Designing a minibinder against FliJ

The target was the flagellar FliJ protein from Acetobacteraceae.

Target sequence: MMASRTRTLQSLIRLRKTEVDEAKSTLAQALANEEAARQHLESLQASIAAEQRAASAGQTSMDDFRRWLPTGQQAVTRAAEALHSVKAVSDQARDALMQVNAALKATESILEKRVEEEKTTRSRREQAEIDDLTPHVRRNAH

Starting binder: MRFSRSERRRLARFARSDLRFILSLLSNQRRNSDDSSVDVIRPIAGIFLEAALPLMEALGDDFGPEFDRVFRLLRRLS

This is the structural model for those sequences.
Amino acid sequence: MMASRTRTLQSLIRLRKTEVDEAKSTLAQALANEEAARQHLESLQASIAAEQRAASAGQTSMDDFRRWLPTGQQAVTRAAEALHSVKAVSDQARDALMQVNAALKATESILEKRVEEEKTTRSRREQAEIDDLTPHVRRNAH
Amino acid sequence: MRFSRSERRRLARFARSDLRFILSLLSNQRRNSDDSSVDVIRPIAGIFLEAALPLMEALGDDFGPEFDRVFRLLRRLS
């Protein structure tokens, strides 16, 4: 009965390790998407700033820049919204990994306690059996 | 028609940047993924493609290869 429960805990640990590996993979994908979205947003913002500087310096038409700018700002808005969406996924993936890892550690702790309890109980039973089989020779010395 | 050469260059640069971004998201997806990432990435790709199509038409077929790659990757997610 105790051995059966120990095997059940070992099986649960294997399952939770698989869940941790899957959560790590999901988080890695989500972080890659978040970084891509951040880089895209930053690139668009830098492009608008560079175009504004060129127009202000007389290198390009300020009237052309002003006509175009609403289109550029819409692109920035779309990129910011995409970043917000993928960041929510990476935040959720991070929380999921933390939860599954905590569950694994808790299960490992329970198994460690069960194994130690079984060792202690077996040792006490074996010592009692040895005491019953070994006469108290020194007390009965003749 | 109404865009100067500099305006066309700006529009083309932004459209290509959007397509490259979408390609990076689609390329990062694991094959046969069922996770919540697909539920987020597919609508994002749709929004960006909807914004890009009028610009691509106004600028010609300069974006054909990028658009074809996006379309192929989106089919993989369906």

All structures and binding outcomes here were predicted by computation, and none was measured.

Round 1 made the binder substitutions L11->Y and F21->S, with the starting design as the reference. In the first helix, L11 had packed against target W68 and T71, and F21 against target A36, A37, H40 and A82. The pair was expected to hurt binding badly, and no reliable pose emerged. Serine probably left the alanine-rich patch uncovered, although the tyrosine may have contributed.

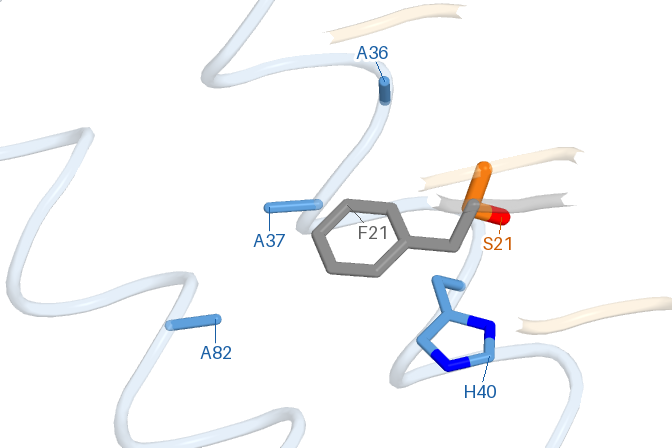
F21->S overlaid on the reference pose near target A36, A37, H40 and A82, with the old side chain gray, the new one orange and target residues blue. Here and below, any dashes link polar atoms that lie close in one sampled model; the text follows the consensus of the predictions, so the two can differ.

Round 2 combined F21->L with N28->H, replacing the same ring and an asparagine hydrogen-bonded to target N33. Again the changes were expected to hurt greatly. The binder could not be placed with confidence, so the loss could not be traced to either site.

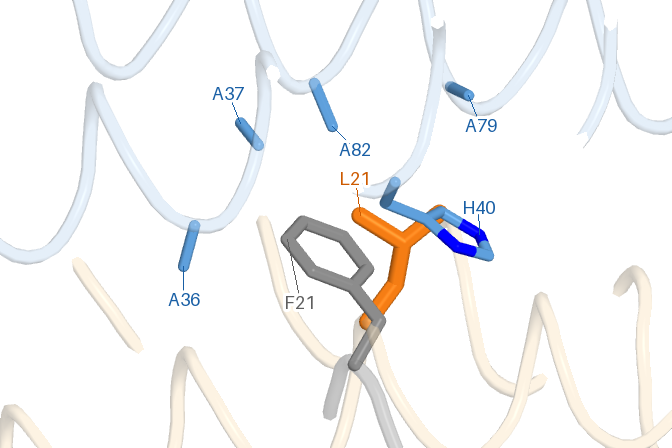
F21->L overlaid on the reference pose near target A36, A37, H40 and A82.

Round 3 tried S17->R and Q29->R. Binder S17 had hydrogen-bonded to target H40, and binder Q29 to the target's own Q29. This was expected to hurt. R17 reached target L44 and bonded to S47 instead, while R29 only grazed its old partner. The long arginines may have been poor replacements for shorter polar links.

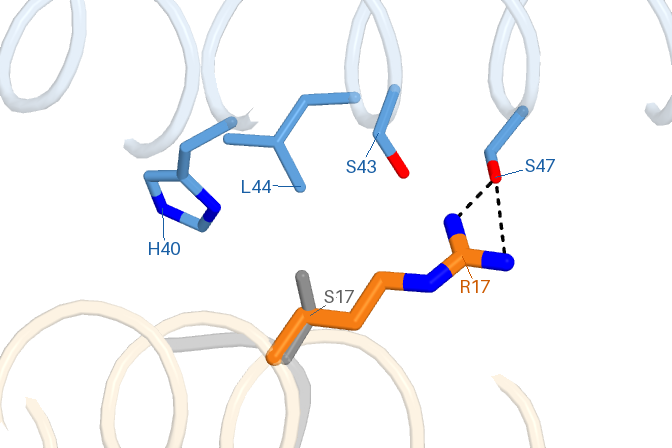
S17->R with target H40, L44 and S47.

Round 4 moved to the second helix with S36->R and F48->Y. S36 had brushed target V89, and F48 had rested on target R78 and A82. These substitutions were expected to help, and the variant became the reference. R36 only skimmed target V89 and Q92, whereas Y48 stayed on R78 and added a hydrogen bond to the backbone of target A79. Tyrosine's hydroxyl was the likelier source of the gain, though it was not tested alone.

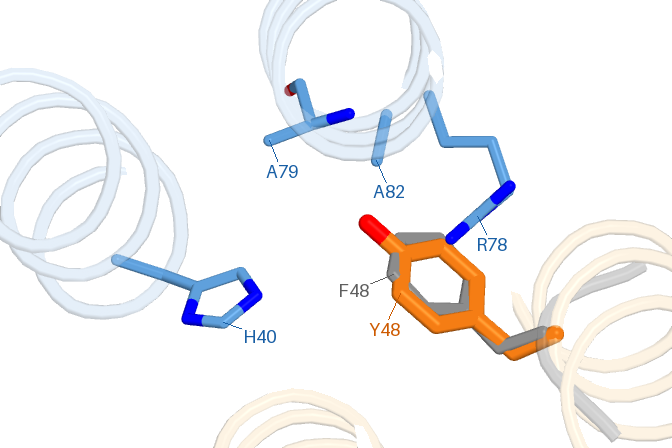
F48->Y with target R78, A79 and A82.

Round 5 paired E7->K with F21->Y at the alanine patch. E7 had formed a salt bridge with target R67 while lying against the like-charged D64. The pair was expected to hurt severely and gave no dependable pose. Lysine may have been repelled by R67, and the added hydroxyl may have suited the patch poorly.

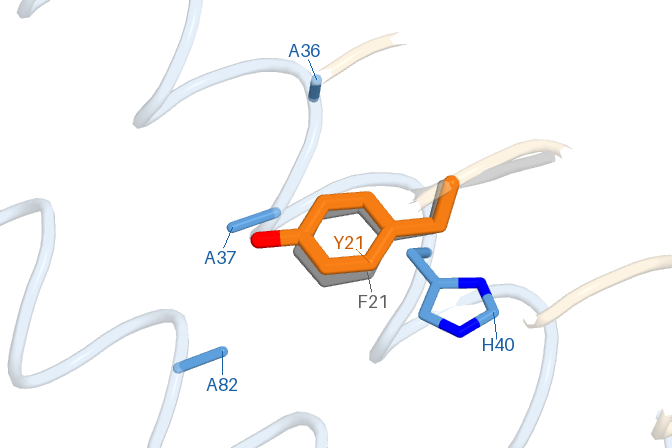
F21->Y with target A36, A37, H40 and A82.

Round 6 joined F21->S to A51->G, shrinking both the ring on the patch and an alanine that touched target R78. The changes were expected to hurt a great deal, and the model found no convincing arrangement. Both removed nonpolar surface, and glycine may also have loosened the second helix.

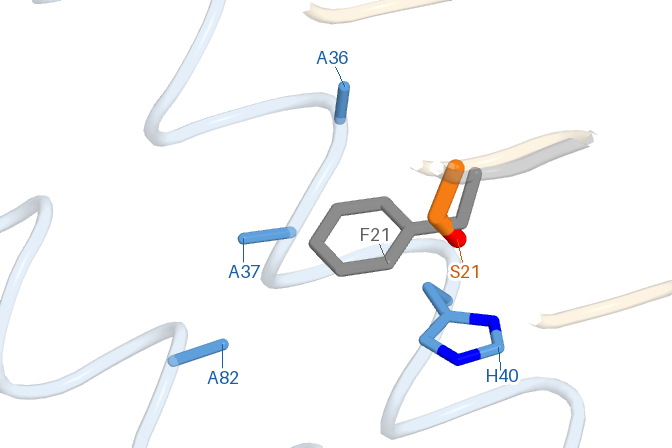
F21->S with target A36, A37, H40 and A82.

Round 7 introduced F21->H and N28->K, at the residues facing the patch and target N33. This was expected to hurt heavily, with the pose again uncertain. Histidine is flat like phenylalanine but smaller and more polar, so it plausibly covered alanine methyl groups less well.

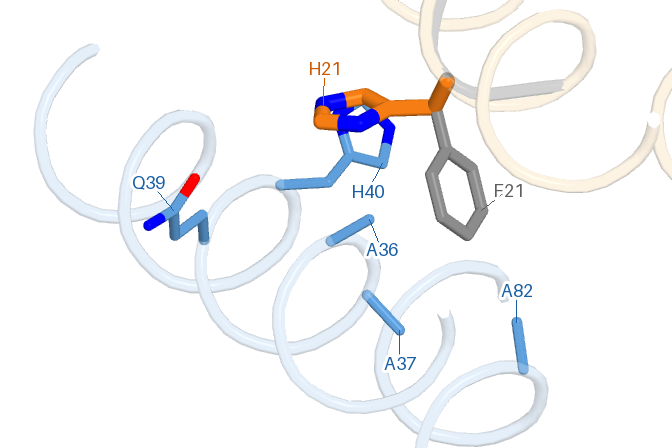
F21->H overlaid on the reference pose near target A36, A37, H40 and A82.

Round 8 put leucine at the R67 salt bridge and at the patch, through E7->L and F21->L. Together they were expected to hurt. L7 packed on target W68, and L21 kept target A36, A37 and H40 but no longer reached A82. Binder F14 also lost target I48. Leucine apparently filled the ring's space incompletely.

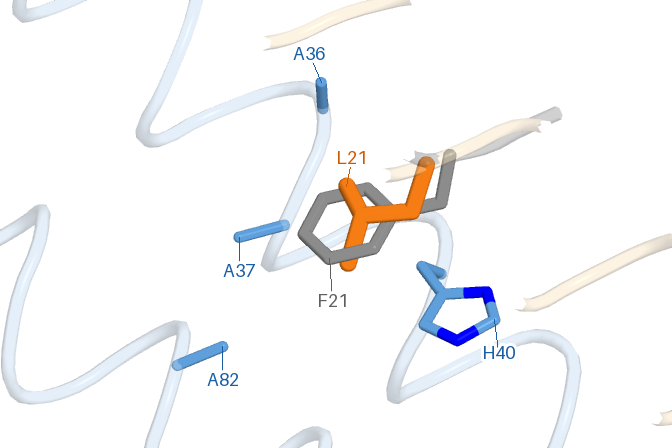
F21->L with target A36, A37, H40 and A82.

Round 9 enlarged the side chains on the patch and on target R78, with F21->W and A51->Y. The pair was expected to hurt considerably. Both new rings kept the old partners, but binder S17 and N28 lost their hydrogen bonds to target H40 and N33, and binder D18 lost its salt bridge to R78. The extra bulk may have pushed these polar pairs apart.

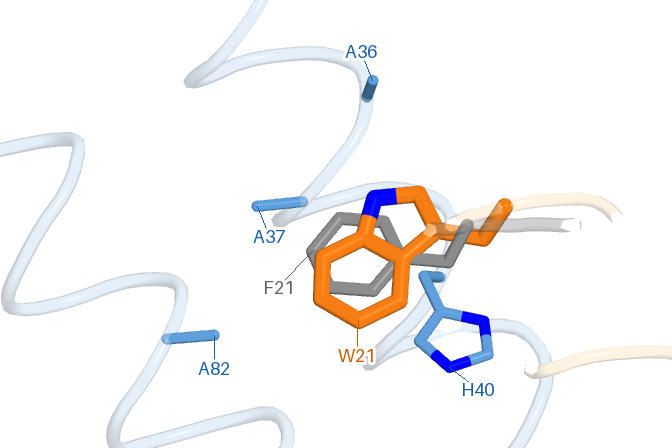
F21->W with target A36, A37, H40 and A82.

Round 10 tested N32->S and V40->A. Loop residue N32 had no stable partner, while V40, in the second helix, had packed against target S85 and V89. The substitutions were expected to hurt. S32 remained free and A40 scarcely reached V89. Lost valine packing was the simplest explanation, despite new contacts from binder F14 and S37.

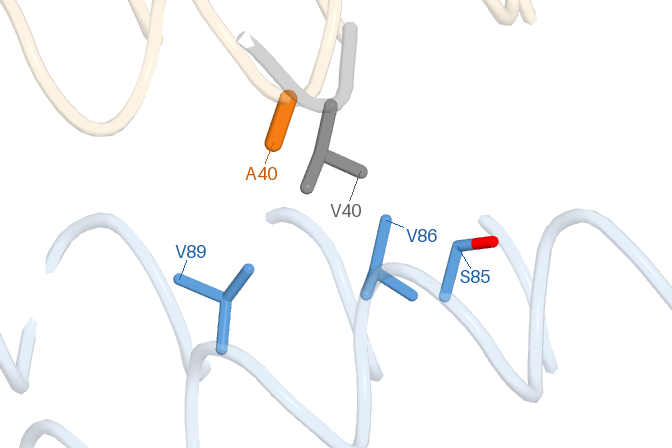
V40->A with target S85, V86 and V89.

Round 11 combined F21->Y at the patch with D34->L, in a loop residue that had just touched target T26. This was expected to hurt substantially. Y21 held target A36, A37 and H40 but lost A82, and L34 found no lasting partner. A poorly seated ring or an exposed leucine could have been responsible.

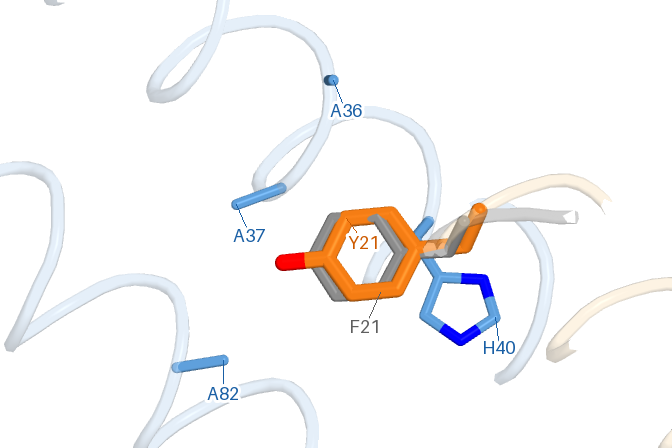
F21->Y with target A36, A37, H40 and A82.

Round 12 made L25->E and N32->H. L25, in the first helix, had lain against target N33, and N32 had been free. The variant was expected to hurt binding badly and had no trustworthy pose. Partly burying a charge where leucine had packed was a plausible cause.

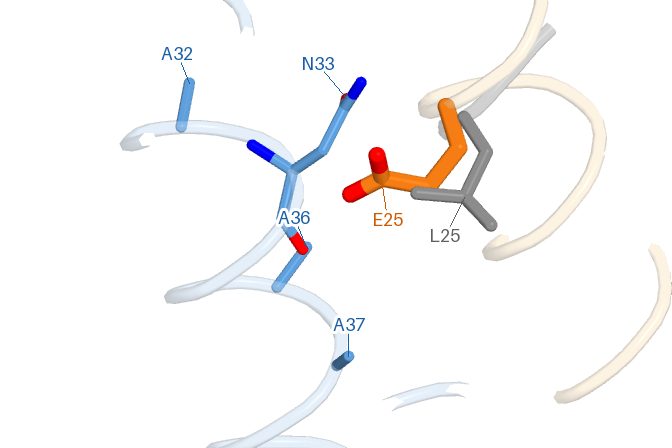
L25->E overlaid on the reference pose near target A32, N33, A36 and A37.

Round 13 brought D18->H together with F21->W at the patch. D18 had hydrogen-bonded to target H40 and formed the salt bridge with R78. The pair was expected to hurt sharply, and no clear pose resulted. Histidine lacks the negative charge that R78 pairs with, and tryptophan may have added crowding.

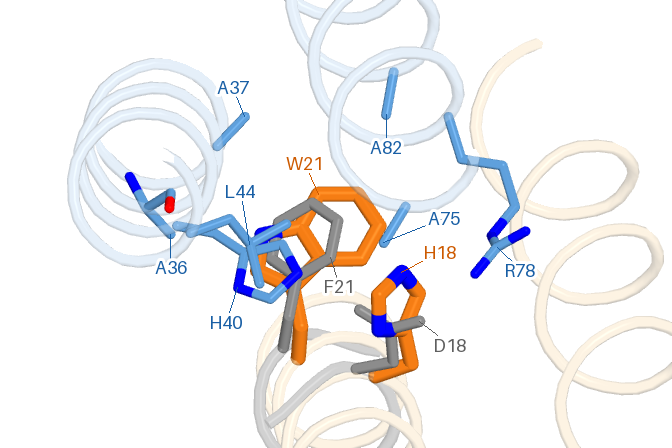
F21->W and D18->H overlaid on the reference pose near target A36, A37, H40, R78 and A82.

Round 14 tried R10->L and S37->I. R10, in the first helix, had packed on target E51 and W68 and formed a salt bridge with E51. S37, in the second, had lightly touched target V89. The substitutions were expected to help, and this design became the reference. L10 kept the packing without the salt bridge, I37 settled against target T26, Q29 and A30, and binder F14 gained target G72 and A75. Nonpolar contact at both ends of the interface probably outweighed the lost charge pair, though the separate shares were unknown.

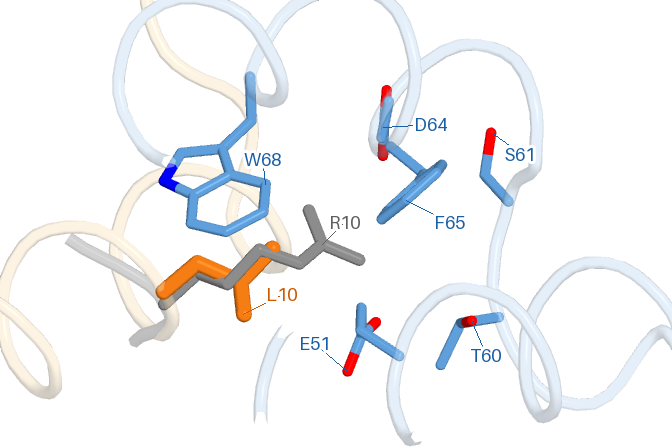
R10->L with target E51, D64 and W68.

Round 15 paired Q29->N with I47->R. In this reference, binder Q29 hydrogen-bonded to target N33, and I47 in the second helix packed on target R78. The pair was expected to make little difference, so the reference stayed. N29 preserved the bond, while R47 hardly met R78. A shorter amide seemed sufficient, and the isoleucine contact dispensable.

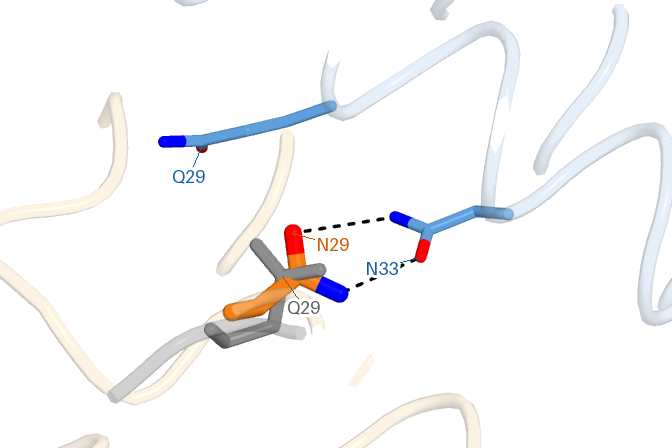
Q29->N with target Q29 and N33.

Round 16 used E7->L and L11->Y. E7 had lain against target D64 and R67, and L11 against target W68 and T71. These were expected neither to help nor to hurt. L7 traded the salt bridge for added packing on W68, and Y11 kept leucine's partners. This tolerance suggested that F21->S had driven the loss in round 1, although the background differed.

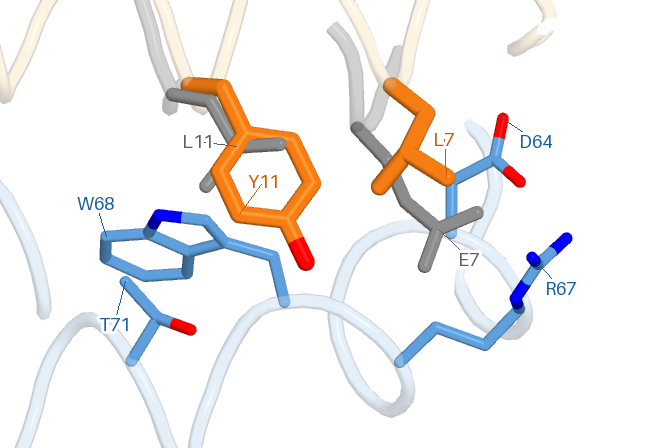
E7->L and L11->Y with target D64, R67, W68 and T71.

Round 17 combined E7->L and I47->R, at the residues beside target R67 and R78. Predicted binding was essentially unchanged. L7 packed on target D64 and W68, and R47 made only glancing contact with R78. Leucine again appeared tolerable at position 7, pointing to F21->L as the larger problem in round 8.

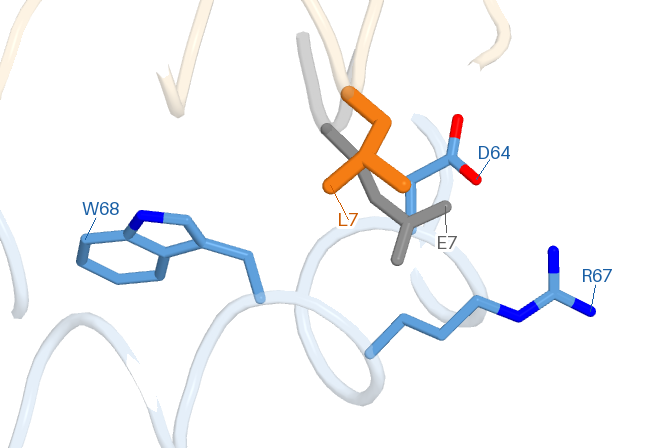
E7->L with target D64, R67 and W68.

Round 18 tested Q29->N and Y48->D. Binder Q29 had bonded to target N33, and Y48 had packed on target R78 and bonded to the A79 backbone. The changes were expected to hurt greatly. N29 kept its bond, but D48 made no steady contact, and binder S33, D34 and I37 lost contacts with target T26 or Q29. Since Q29->N had been tolerated in round 15, losing the tyrosine was the likely cause. An opposite charge near R78 apparently could not replace the ring.

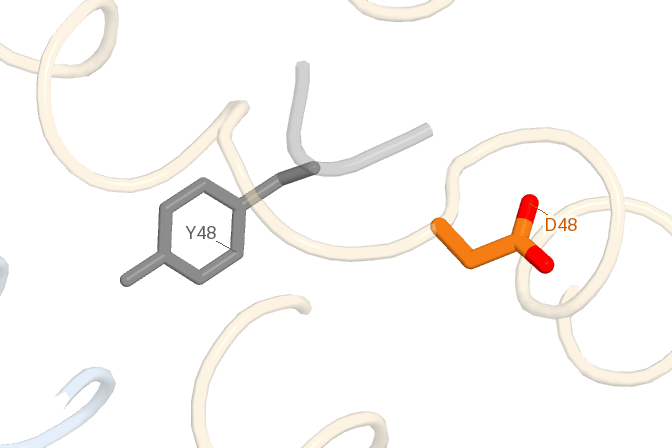
Y48->D with the old binder overlaid on the new pose and no target residue near enough to draw.

Round 19 made N28->A and I47->R, at residues that had hydrogen-bonded to target N33 and packed on target R78. The pair was expected to leave binding about the same. A28 grazed target Q29, R47 skimmed target R78 and S85, and binder D34 gained a hydrogen bond to target T26. The asparagine's bond thus seemed optional in this background.

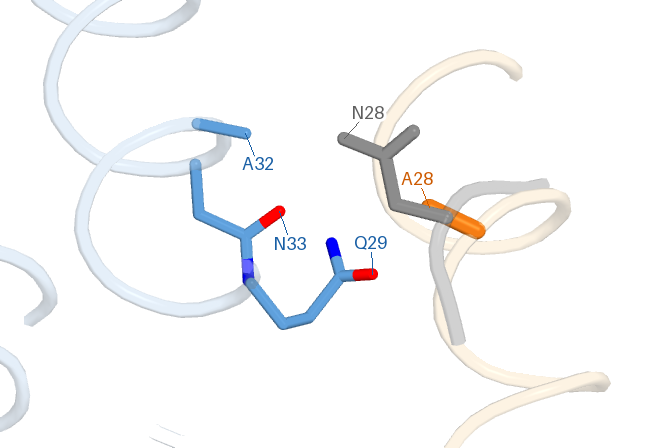
N28->A with target Q29, A32 and N33.

The best design was the reference from round 14, carrying R10->L, S36->R, S37->I and F48->Y. It had a confidently modelled interface and was predicted to bind far better than the start.

Final binder: MRFSRSERRLLARFARSDLRFILSLLSNQRRNSDDRIVDVIRPIAGIYLEAALPLMEALGDDFGPEFDRVFRLLRRLS

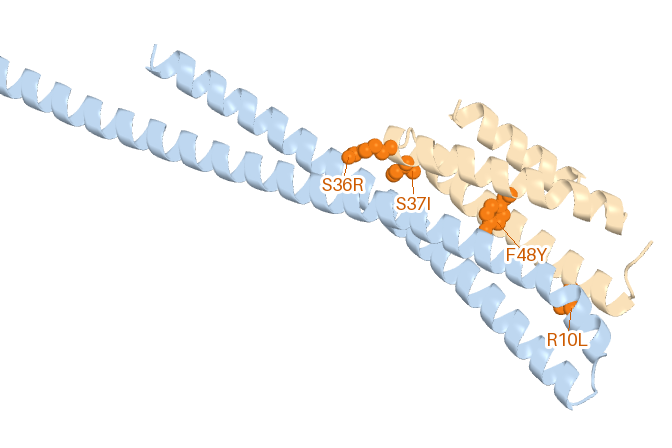
The whole final complex, with the target pale blue, the binder pale orange and side chains that differ from the start as orange spheres.

Overall, the predictions favored phenylalanine at binder position 21, spanning target A36, A37, H40 and A82. Every variant with a smaller, larger or more polar residue there fared worse, though each carried a second substitution. They also favored tyrosine at 48 against target R78 and A79, leucine at 10 beside target W68, isoleucine at 37 against target T26, Q29 and A30, and valine at 40 on target V89. Binder F14 packed between these regions but was never varied.

Around this largely nonpolar core, the predictions favored keeping binder S17 and D18 for target H40 and R78, leucine at 25 and a small alanine at 51. Positions 7, 11, 28, 29 and 47 accepted some changes without gain. With the caution that substitutions came in pairs, the predictions argued against replacing F21, putting acidic residues at 25 or 48, trimming V40 and crowding position 51.